# Shaping a minibinder against a TetR/AcrR family regulator

The target is a TetR/AcrR family transcriptional regulator from Pseudomonadota, or possibly one domain of it.

Target sequence: MNAATASLRQPAEARQAEMVQAVLALAAQQEPASITTTDIAKAIGLSQGAVFRHFPSKQAIWLNVAQWLEATLLPLIQTAATSSPDPLESLGNIFRAHLQFVQENPGVPRFIFHELQQPADSPVKQQVAGMLQGYSGILIRVLQQAKAQGQVLPELDERSAATLFIGSIQGLVMQSMLAGFPALQPLIAGVLALYLRAICKDMSE

The binder is a helical miniprotein of 83 residues.

Starting sequence: SKEEDAELFIELVPLRGMLRRGIKYAKDPEKSKKDGIKPITPEEKERIKKLLEEADVEKFSPENKRVYEQVKKFFEKLEKLLS

In silico complex, binder last:
């Protein structure tokens, strides 16, 4: 019975997840800075006071969203990173999993870009920075495996390659906010192919 | 189309490394096991075989033709080692 139950969340945790989803749904439609606890309460059928008891400030709400993002995205990336014994195939799987995640969660990039534009440091920025370091670490490990197997340039700088990988996805995501994701669908394979072309060793015998 | 060329490239490029790993395993299974190198699975081999047999190479870009020929060469080498 316990193994057959998919959710182990307590009622308070379920309510917190519901609030995160409400924030992300609102962020897909409006400036993140304009989102109020009243907006969130309305979206989930609670009083403003009940929302305040869970999140005593907007910064606390944003930190919870950032924590949820890390807890959701990094496992997806890690699963894709070990999805094939071939590290180049795994890189392609990471690329697609990240873009699928963004397509399913359109409020996420609006939230992230808003927080990154704030000049002051914050716990939210620190959380996002930690998530990106974890992501980069996963990519570096996959790239090191590809190098050890002779699939990529022996002089490849894994840190630069990981930065380019994430940056290319961030670029696609930014453009999706201008034209919508369907307009970018035909370019996704092309960007990934360019990336693979840039890092791969010529394997002619 | 450019999109089709890119998708084919993404599909073909990893197969080279996968087949080289299979060749390495077939040449020396004991050393490969010690080094943590895994053999090609039957599913992976069947996927590559069907891709090679069904390929319409005349429609490939020059780049994809080159990568296809590399994959084909490695696949044939693997089959010789397994026969």
């Amino acid at each position: 019975m316990n193994a057959a139950t998919a959710s182990l969340r307590q009622p308070a945790e379920a309510r917190q997840a519901e609030m995160v989803q409400a924030v992300l749904a609102l962020a897909a439609q409006q400036e993140p800075a304009s989102i109020t606890t009243t907006d969130i309460a309305k979206a989930i059928g609670l009083s403003q006071g009940a929302v305040f008891r869970h999140f005593p400030s907007k910064q606390a709400i944003w930190l919870n969203v950032a924590q949820w993002l890390e807890a959701t995205l990094l496992p997806l990336i890690q699963t894709a990173a070990t999805s094939s014994p071939d590290p180049l195939e795994s890189l392609g799987n990471i690329f697609r999993a990240h873009l699928q995640f963004v397509q399913e969660n359109p409020g996420v990039p609006r939230f992230i870009f808003h927080e990154l534009q704030q000049p002051a440091d914050s716990p939210v920025k620190q959380q996002v920075a930690g998530m990106l370091q974890g992501y980069s670490g996963i990519l570096i490990r996959v790239l090191q495996q590809a190098k050890a197997q002779g699939q990529v340039l022996p002089e490849l700088d894994e840190r630069s390659a990981a930065t380019l990988f994430i940056g290319s996805i961030q670029g696609l995501v930014m453009q999706s906010m201008l034209a919508g994701f369907p307009a970018l669908q035909p370019l996704i394979a092309g960007v990934l192919a360019l990336y693979l072309r840039a890092i791969c060793k010529d394997m002619s015998e | 189309s450019k999109e089709e060329d890119a998708e084919l490239f993404i599909e073909l490029v990893p197969l080279r490394g996968m087949l080289r790993r299979g060749i390495k395993y077939a040449k020396d299974p004991e050393k490969s096991k010690k080094d943590g190198i895994k053999p090609i699975t039957p599913e992976e081999k069947e996927r590559i075989k069907k891709l090679l047999e069904e390929a319409d190479v005349e429609k490939f870009s020059p780049e994809n033709k080159r990568v296809y020929e590399q994959v084909k060469k490695f696949f044939e080498k693997l089959e010789k080692l397994l026969s």

The site draws on three stretches of the target: a loop and helix from Ser84 to Arg96, a helix end and loop from Ala148 to Gln151, and a helix and tail from Gln185 onward.

Every structure and every change in binding here comes from prediction, with nothing measured. Each step alters the best design so far, called the template, and all substitutions are in the binder.

## Helix 1 and its partners

Q: What follows from Ala6→Gly, early in the binder's helix 1?

A: A large predicted loss, so alanine stays. Its methyl group rests against target Ala189, whereas the glycine variant cannot be placed reliably on the target. Glycine removes that methyl and tends to loosen helices, and either effect could contribute.

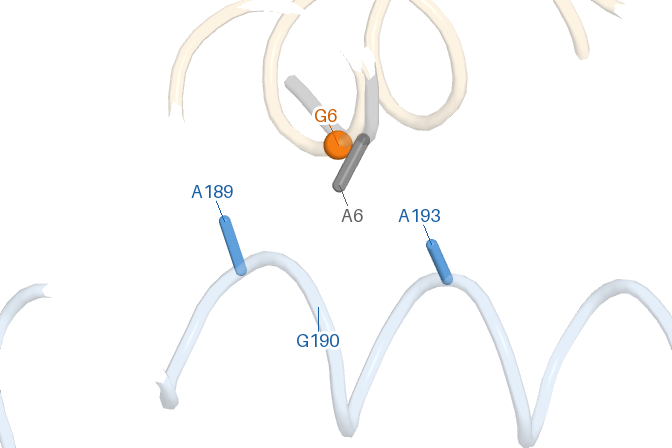
Ala6→Gly, with the old residue in gray, the new one in orange, and target Ala189, Gly190 and Ala193 in blue. Each close-up shows one of several predicted models, with close polar atoms joined by dashes; the text counts only contacts that most of the models share.

Q: One turn earlier, what does Glu3→Asn do?

A: The design ranks about the same, and the template is unchanged. Glutamate lies against target Pro186, while the shorter, neutral asparagine only grazes Pro186 and Ala189. This contact at the edge seems to matter little.

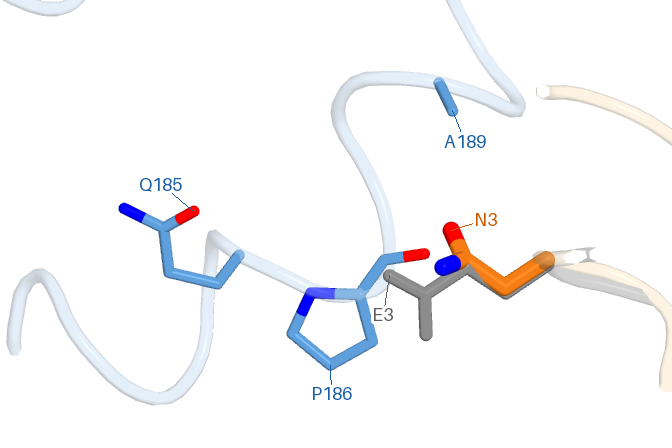
Glu3→Asn beside target Gln185, Pro186 and Ala189.

Q: Suppose Glu3→Thr and Met18→Phe in helix 1 come with Glu63→Gln in helix 4?

A: The variant ranks lower and is set aside. In the template, Glu3 meets target Pro186, Met18 brushes target Asp86 and Glu89, and Glu63 forms a salt bridge with target Arg197. Neutral glutamine cannot keep that charge pairing, but with three changes and no dependable model of the complex, the cause is open.

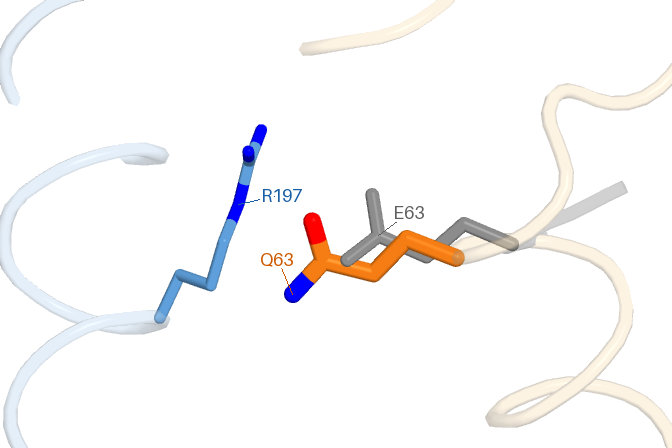
Glu63→Gln next to target Arg197.

Q: How do Ala6→Asp, Phe9→Leu and Glu63→Arg fare together?

A: They score far below the template and are dropped. No trustworthy arrangement emerges, so the old contacts are our only guide. Aspartate would bring charge against target Ala189, leucine would reshape the contact with target Ala193 and Arg197, and arginine would face that same positive Arg197. Any of these could hurt.

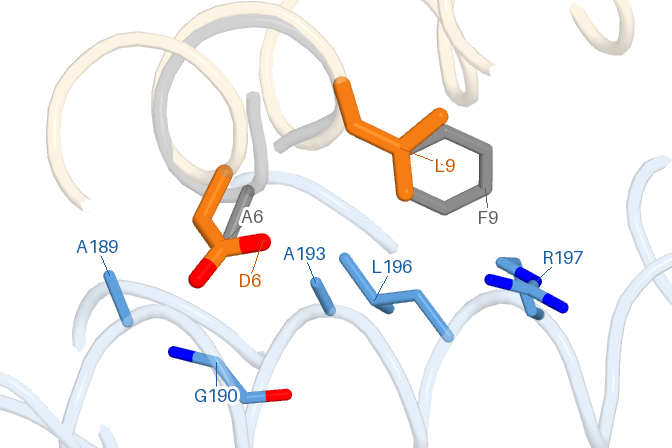
Ala6→Asp and Phe9→Leu along target Ala189, Ala193, Leu196 and Arg197.

Q: Farther along helix 1, what comes of Arg20→Ile?

A: A predicted gain, and this becomes the template. Arginine leans on target Met203, whereas isoleucine settles against target Gly150, where the absence of a side chain may suit a compact, nonpolar neighbour. Nearby, the backbone of binder Gly17 gains a hydrogen bond to target Gln151, and binder Met18 and Arg21 pick up contacts with target Asp86 and Gln149, respectively.

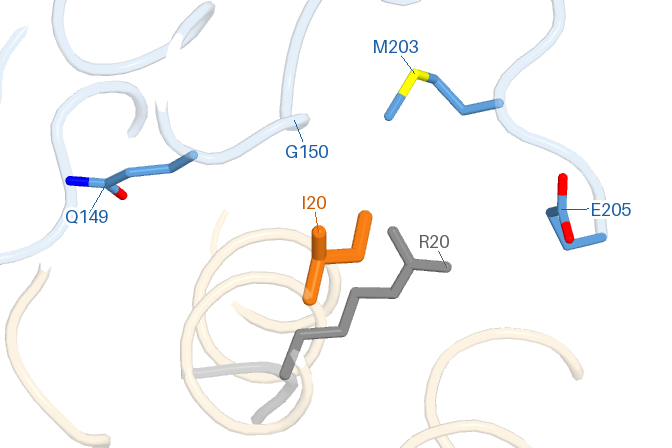
Arg20→Ile among target Gln149, Gly150, Met203 and Glu205.

Q: And next door, Arg21→Lys?

A: The design is predicted to bind far more weakly, so arginine remains. Arg21 touches target Pro85 and Gln149, spanning two stretches of the site, while the lysine variant's placement is uncertain. Since both are positive, arginine's reach or its broad, flat tip probably matters.

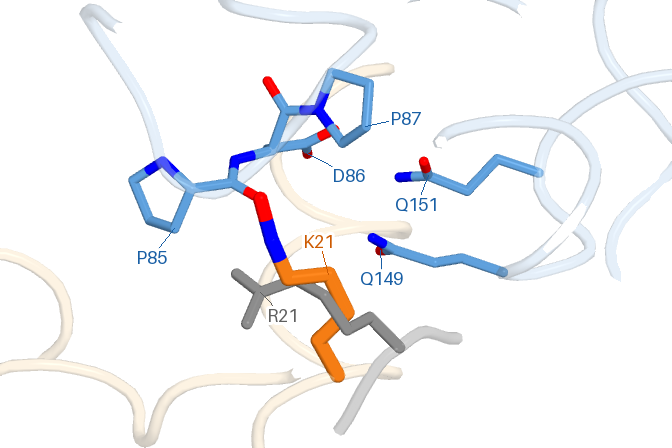
Arg21→Lys near target Pro85, Asp86, Gln149 and Gln151.

Q: What if Glu7→Asp and Phe9→Leu in helix 1 accompany Lys73→Glu in helix 4?

A: The trio ranks far lower and is discarded. Beforehand, Glu7 contacts target Ala189, Phe9 covers target Ala193 and Arg197, and Lys73 just reaches target Glu205. Lost packing or repulsion from Glu205 is plausible, but the new complex is too uncertain to tell.

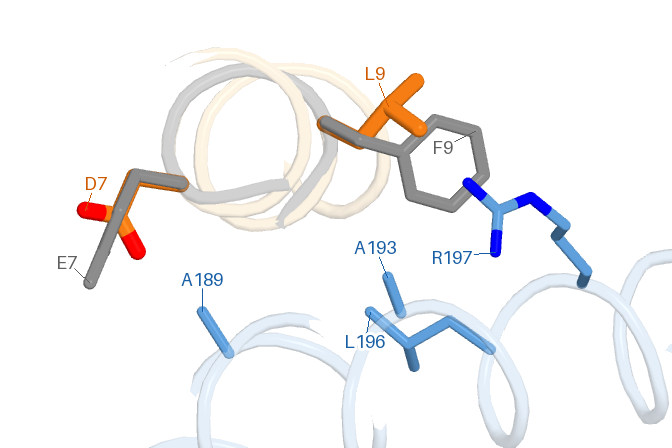
Phe9→Leu and Glu7→Asp, overlaid on the template's pose, with target Ala189, Ala193, Leu196 and Arg197.

## The rim of the interface

Q: What does a charge reversal late in helix 1, Lys27→Glu, bring?

A: The modelled interaction gets stronger, and Glu27 joins the template. Neither residue holds a lasting contact with the target, and binder Ile10 actually loses its contact with target Leu196. The contacts do not explain this gain.

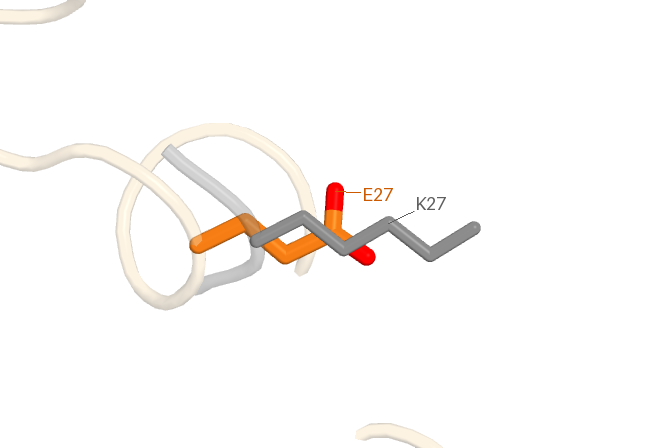
Lys27→Glu, with no target residue near enough to draw.

Q: Where do Phe9→Trp and Arg21→Phe in helix 1, plus Glu44→Lys in helix 3, leave us?

A: With a large predicted loss, so none is kept. In the template, Phe9 sits on target Ala193 and Arg197, Arg21 on target Pro85 and Gln149, and Glu44 on that same proline. The variant finds no convincing fit, and the effects of added bulk and altered charge cannot be separated.

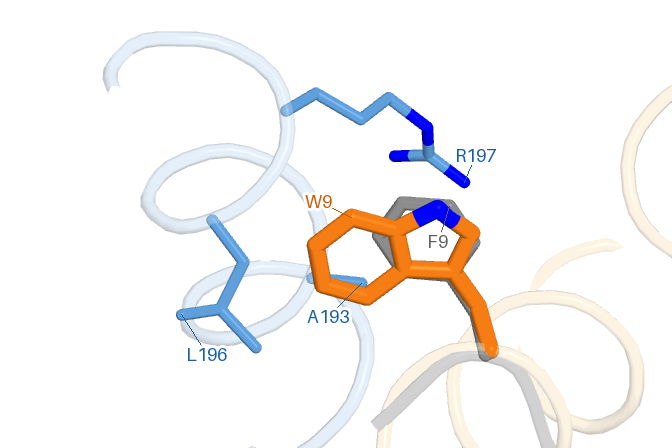
Phe9→Trp, superimposed on the template's pose, with target Ala193, Leu196 and Arg197.

Q: In helix 4, how does Arg66→Lys compare?

A: It scores far below the template and is not adopted. Both residues form a salt bridge with target Asp202, so that pairing offers no explanation. Elsewhere, a backbone hydrogen bond between binder Met18 and target Asp86 disappears, as does the contact of binder Ile37 with target Gln149. The binder may be sitting differently.

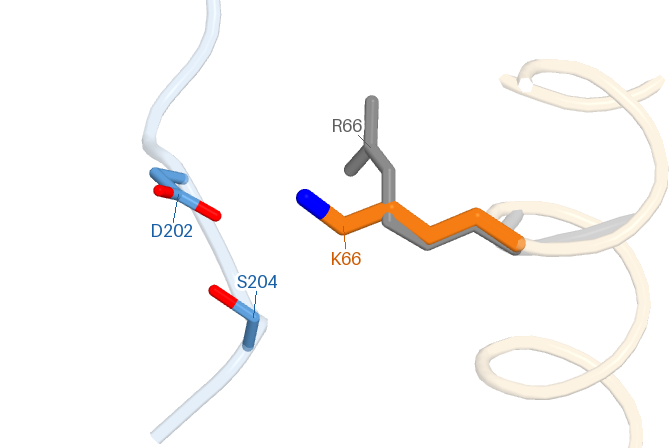
Arg66→Lys beside target Asp202 and Ser204.

## The middle of helix 1

Q: What happens within helix 1 with Pro14→Ile?

A: The design is predicted to bind far more tightly and becomes the template. Both residues nestle against target Leu88 and Glu89, but isoleucine supplies the backbone NH that proline lacks, along with a larger nonpolar surface. A more regular helix may explain why binder Glu7 gains a salt bridge to target Arg96 and binder Ile10 regains target Leu196. Binder Lys24 gives up a hydrogen bond to the backbone of target Ala148.

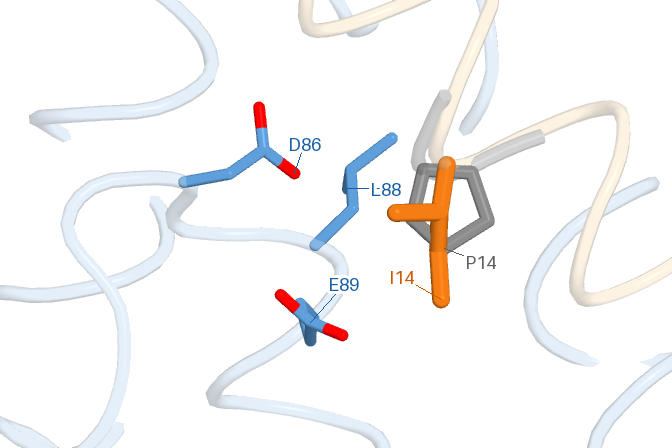
Pro14→Ile facing target Asp86, Leu88 and Glu89.

Q: One turn onward, what about Gly17→Asn?

A: The modelled interaction gets much weaker, and glycine stays. Asparagine preserves the backbone hydrogen bond to target Gln151 and adds packing against target Leu88 and Gln151, while binder Lys24 recovers its bond to target Ala148. These additions do not account for the loss; perhaps a side chain crowds a spot where the chains approach closely.

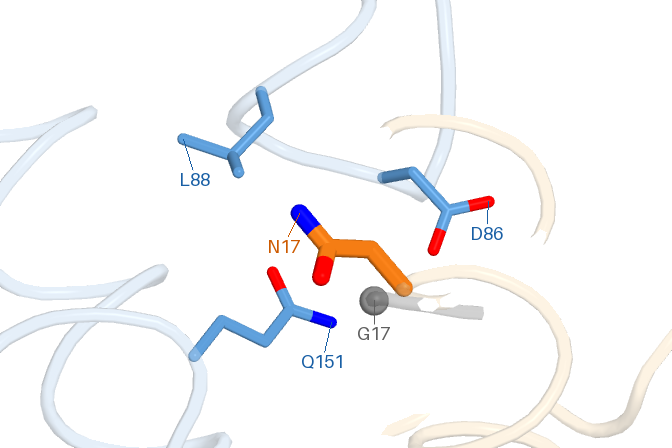
Gly17→Asn with target Asp86, Leu88 and Gln151.

Q: What is the result of Phe9→Ala and Leu15→Met in helix 1, with Arg66→Lys in helix 4?

A: The design ranks higher, and all three enter the template. Alanine only skims target Ala193 and Arg197, where phenylalanine made fuller contact. Positions 15 and 66 have no persistent target partner before or after. Binder Val13 now reaches target Leu196 and Cys200, and binder Ile14 also reaches Leu196, while binder Gln70 and Phe74 leave target Met203.

Removing the ring may let helix 1 settle closer, though no single substitution can take the credit. Notice that Arg66→Lys alone brings a large predicted loss in an earlier template, so context appears to matter.

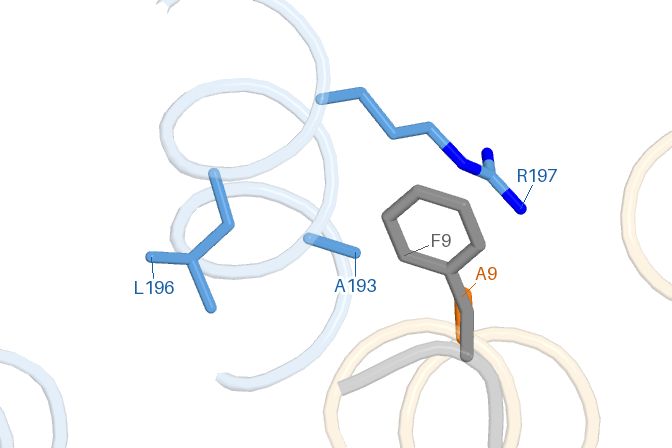
Phe9→Ala opposite target Ala193, Leu196 and Arg197.

## Around the target's charged residues

Q: In helix 3, what do you expect from Glu44→Gln?

A: It gives a predicted loss, so glutamate is retained. Glu44 lies near the like charges of target Asp86 and Glu89, and glutamine replaces that apparent mismatch with a hydrogen bond to Asp86. Binder Ile20 and Arg21 also gain contacts with target Gln151 and Pro85. However, the nonpolar contacts just acquired by binder Val13 and Ile14 vanish, which may outweigh the local benefit.

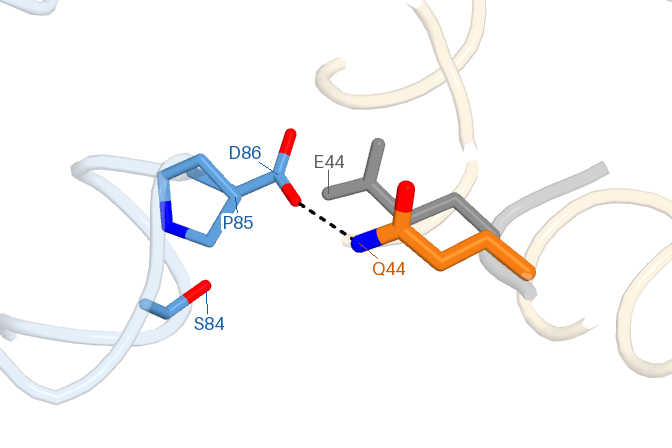
Glu44→Gln near target Ser84, Pro85 and Asp86.

Q: Back in helix 1, how does Met18→Phe do alone?

A: It ranks lower, and methionine stays. Met18 lies across target Asp86 and Glu89, whereas phenylalanine keeps only Asp86. Binder Thr41 also loses touch with target Pro85, and binder Glu44 is no longer close to target Glu89. A flexible chain may follow this surface better than a rigid ring.

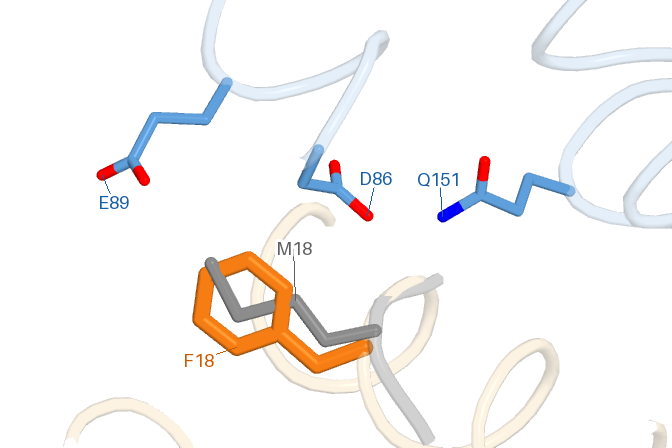
Met18→Phe beside target Asp86, Glu89 and Gln151.

Q: What is the effect of Arg47→Val in helix 3?

A: The variant is predicted to bind much more weakly and is set aside. Arginine forms a salt bridge with target Glu89, which short, neutral valine cannot replace. Binder Val13 and Ile14 again lose target Leu196, and Val13 loses target Cys200. New contacts from binder Ile20, Arg21 and Gln70 apparently fail to compensate.

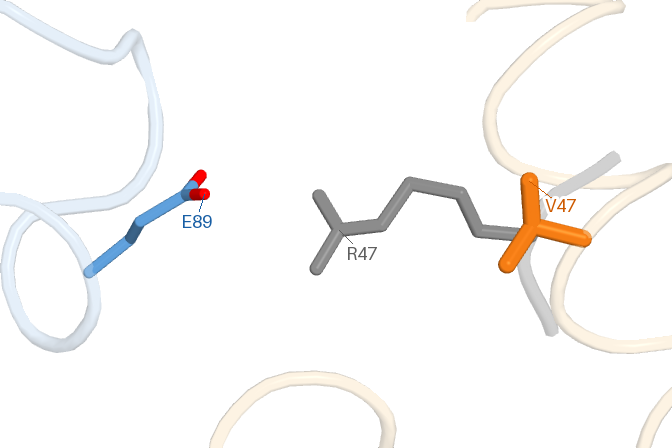
Arg47→Val opposite target Glu89.

Q: And Asn64→Ser in helix 4?

A: It ranks far lower, leaving the template unchanged. Asparagine makes only glancing contact with target Arg197 and serine has no stable partner, which hardly explains so large a loss. Farther away, binder Arg21 loses target Gln151, binder Lys38 loses its backbone hydrogen bond to target Gln149, and binder Glu44 parts from target Asp86. Asn64 may help maintain the binder's shape.

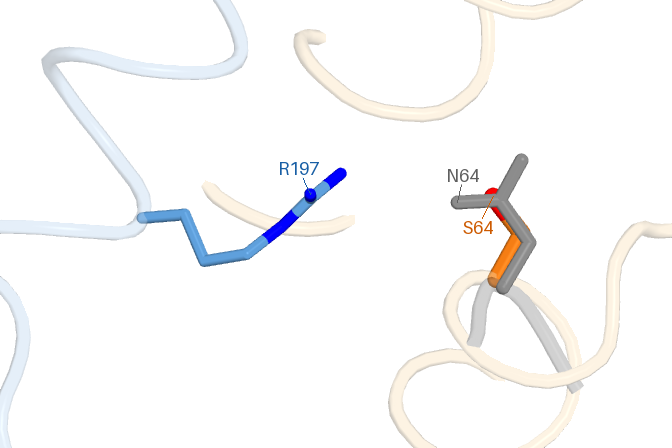
Asn64→Ser near target Arg197.

## The whole interface

The best design is the template formed by Phe9→Ala, Leu15→Met and Arg66→Lys, on top of Arg20→Ile, Lys27→Glu and Pro14→Ile. It ranks far higher than the start, and its interface is predicted with confidence.

Final sequence: SKEEDAELAIELVIMRGMLIRGIKYAEDPEKSKKDGIKPITPEEKERIKKLLEEADVEKFSPENKKVYEQVKKFFEKLEKLLS

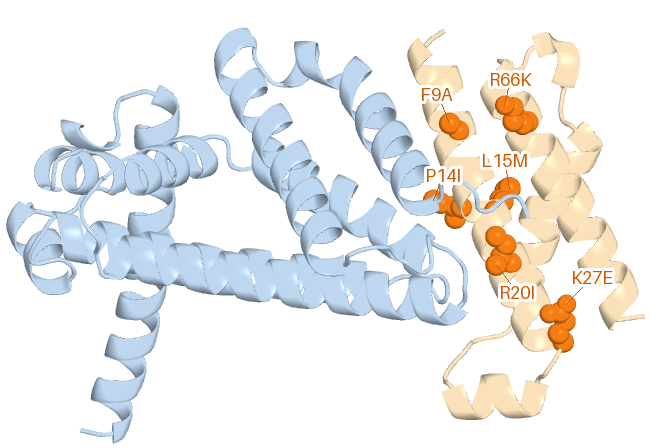
The final complex, with the target in pale blue, the binder in pale orange, and side chains that differ from the start as orange spheres.

What, then, does this target want? The predictions favor an uninterrupted helix with an aliphatic face. Binder Ala6, Ile10, Val13 and Ile14 together cover target Leu88, Ala189, Leu192, Ala193, Leu196 and Cys200. Alanine at binder position 9 is compatible with that packing, though it is never tested alone. Farther along the binder, the preferences are for tiny Gly17 beside target Gln151, flexible Met18 across target Asp86 and Glu89, and nonpolar Ile20 against target Gly150 and Met203.

Around that face, the favored design pairs opposite charges: binder Arg21 and Arg47 with target Asp86 and Glu89, and binder Glu7 and Glu63 with target Arg96 and Arg197. Of these four binder residues, only the arginines are tested individually.

In the binder, the predictions argue against glycine at 6, proline at 14, asparagine at 17, phenylalanine at 18, lysine at 21, valine at 47 and serine at 64. They also favor keeping the packing around target Leu196 over relieving the charge mismatch at binder position 44, so each local change is best judged by its effect on the whole interface.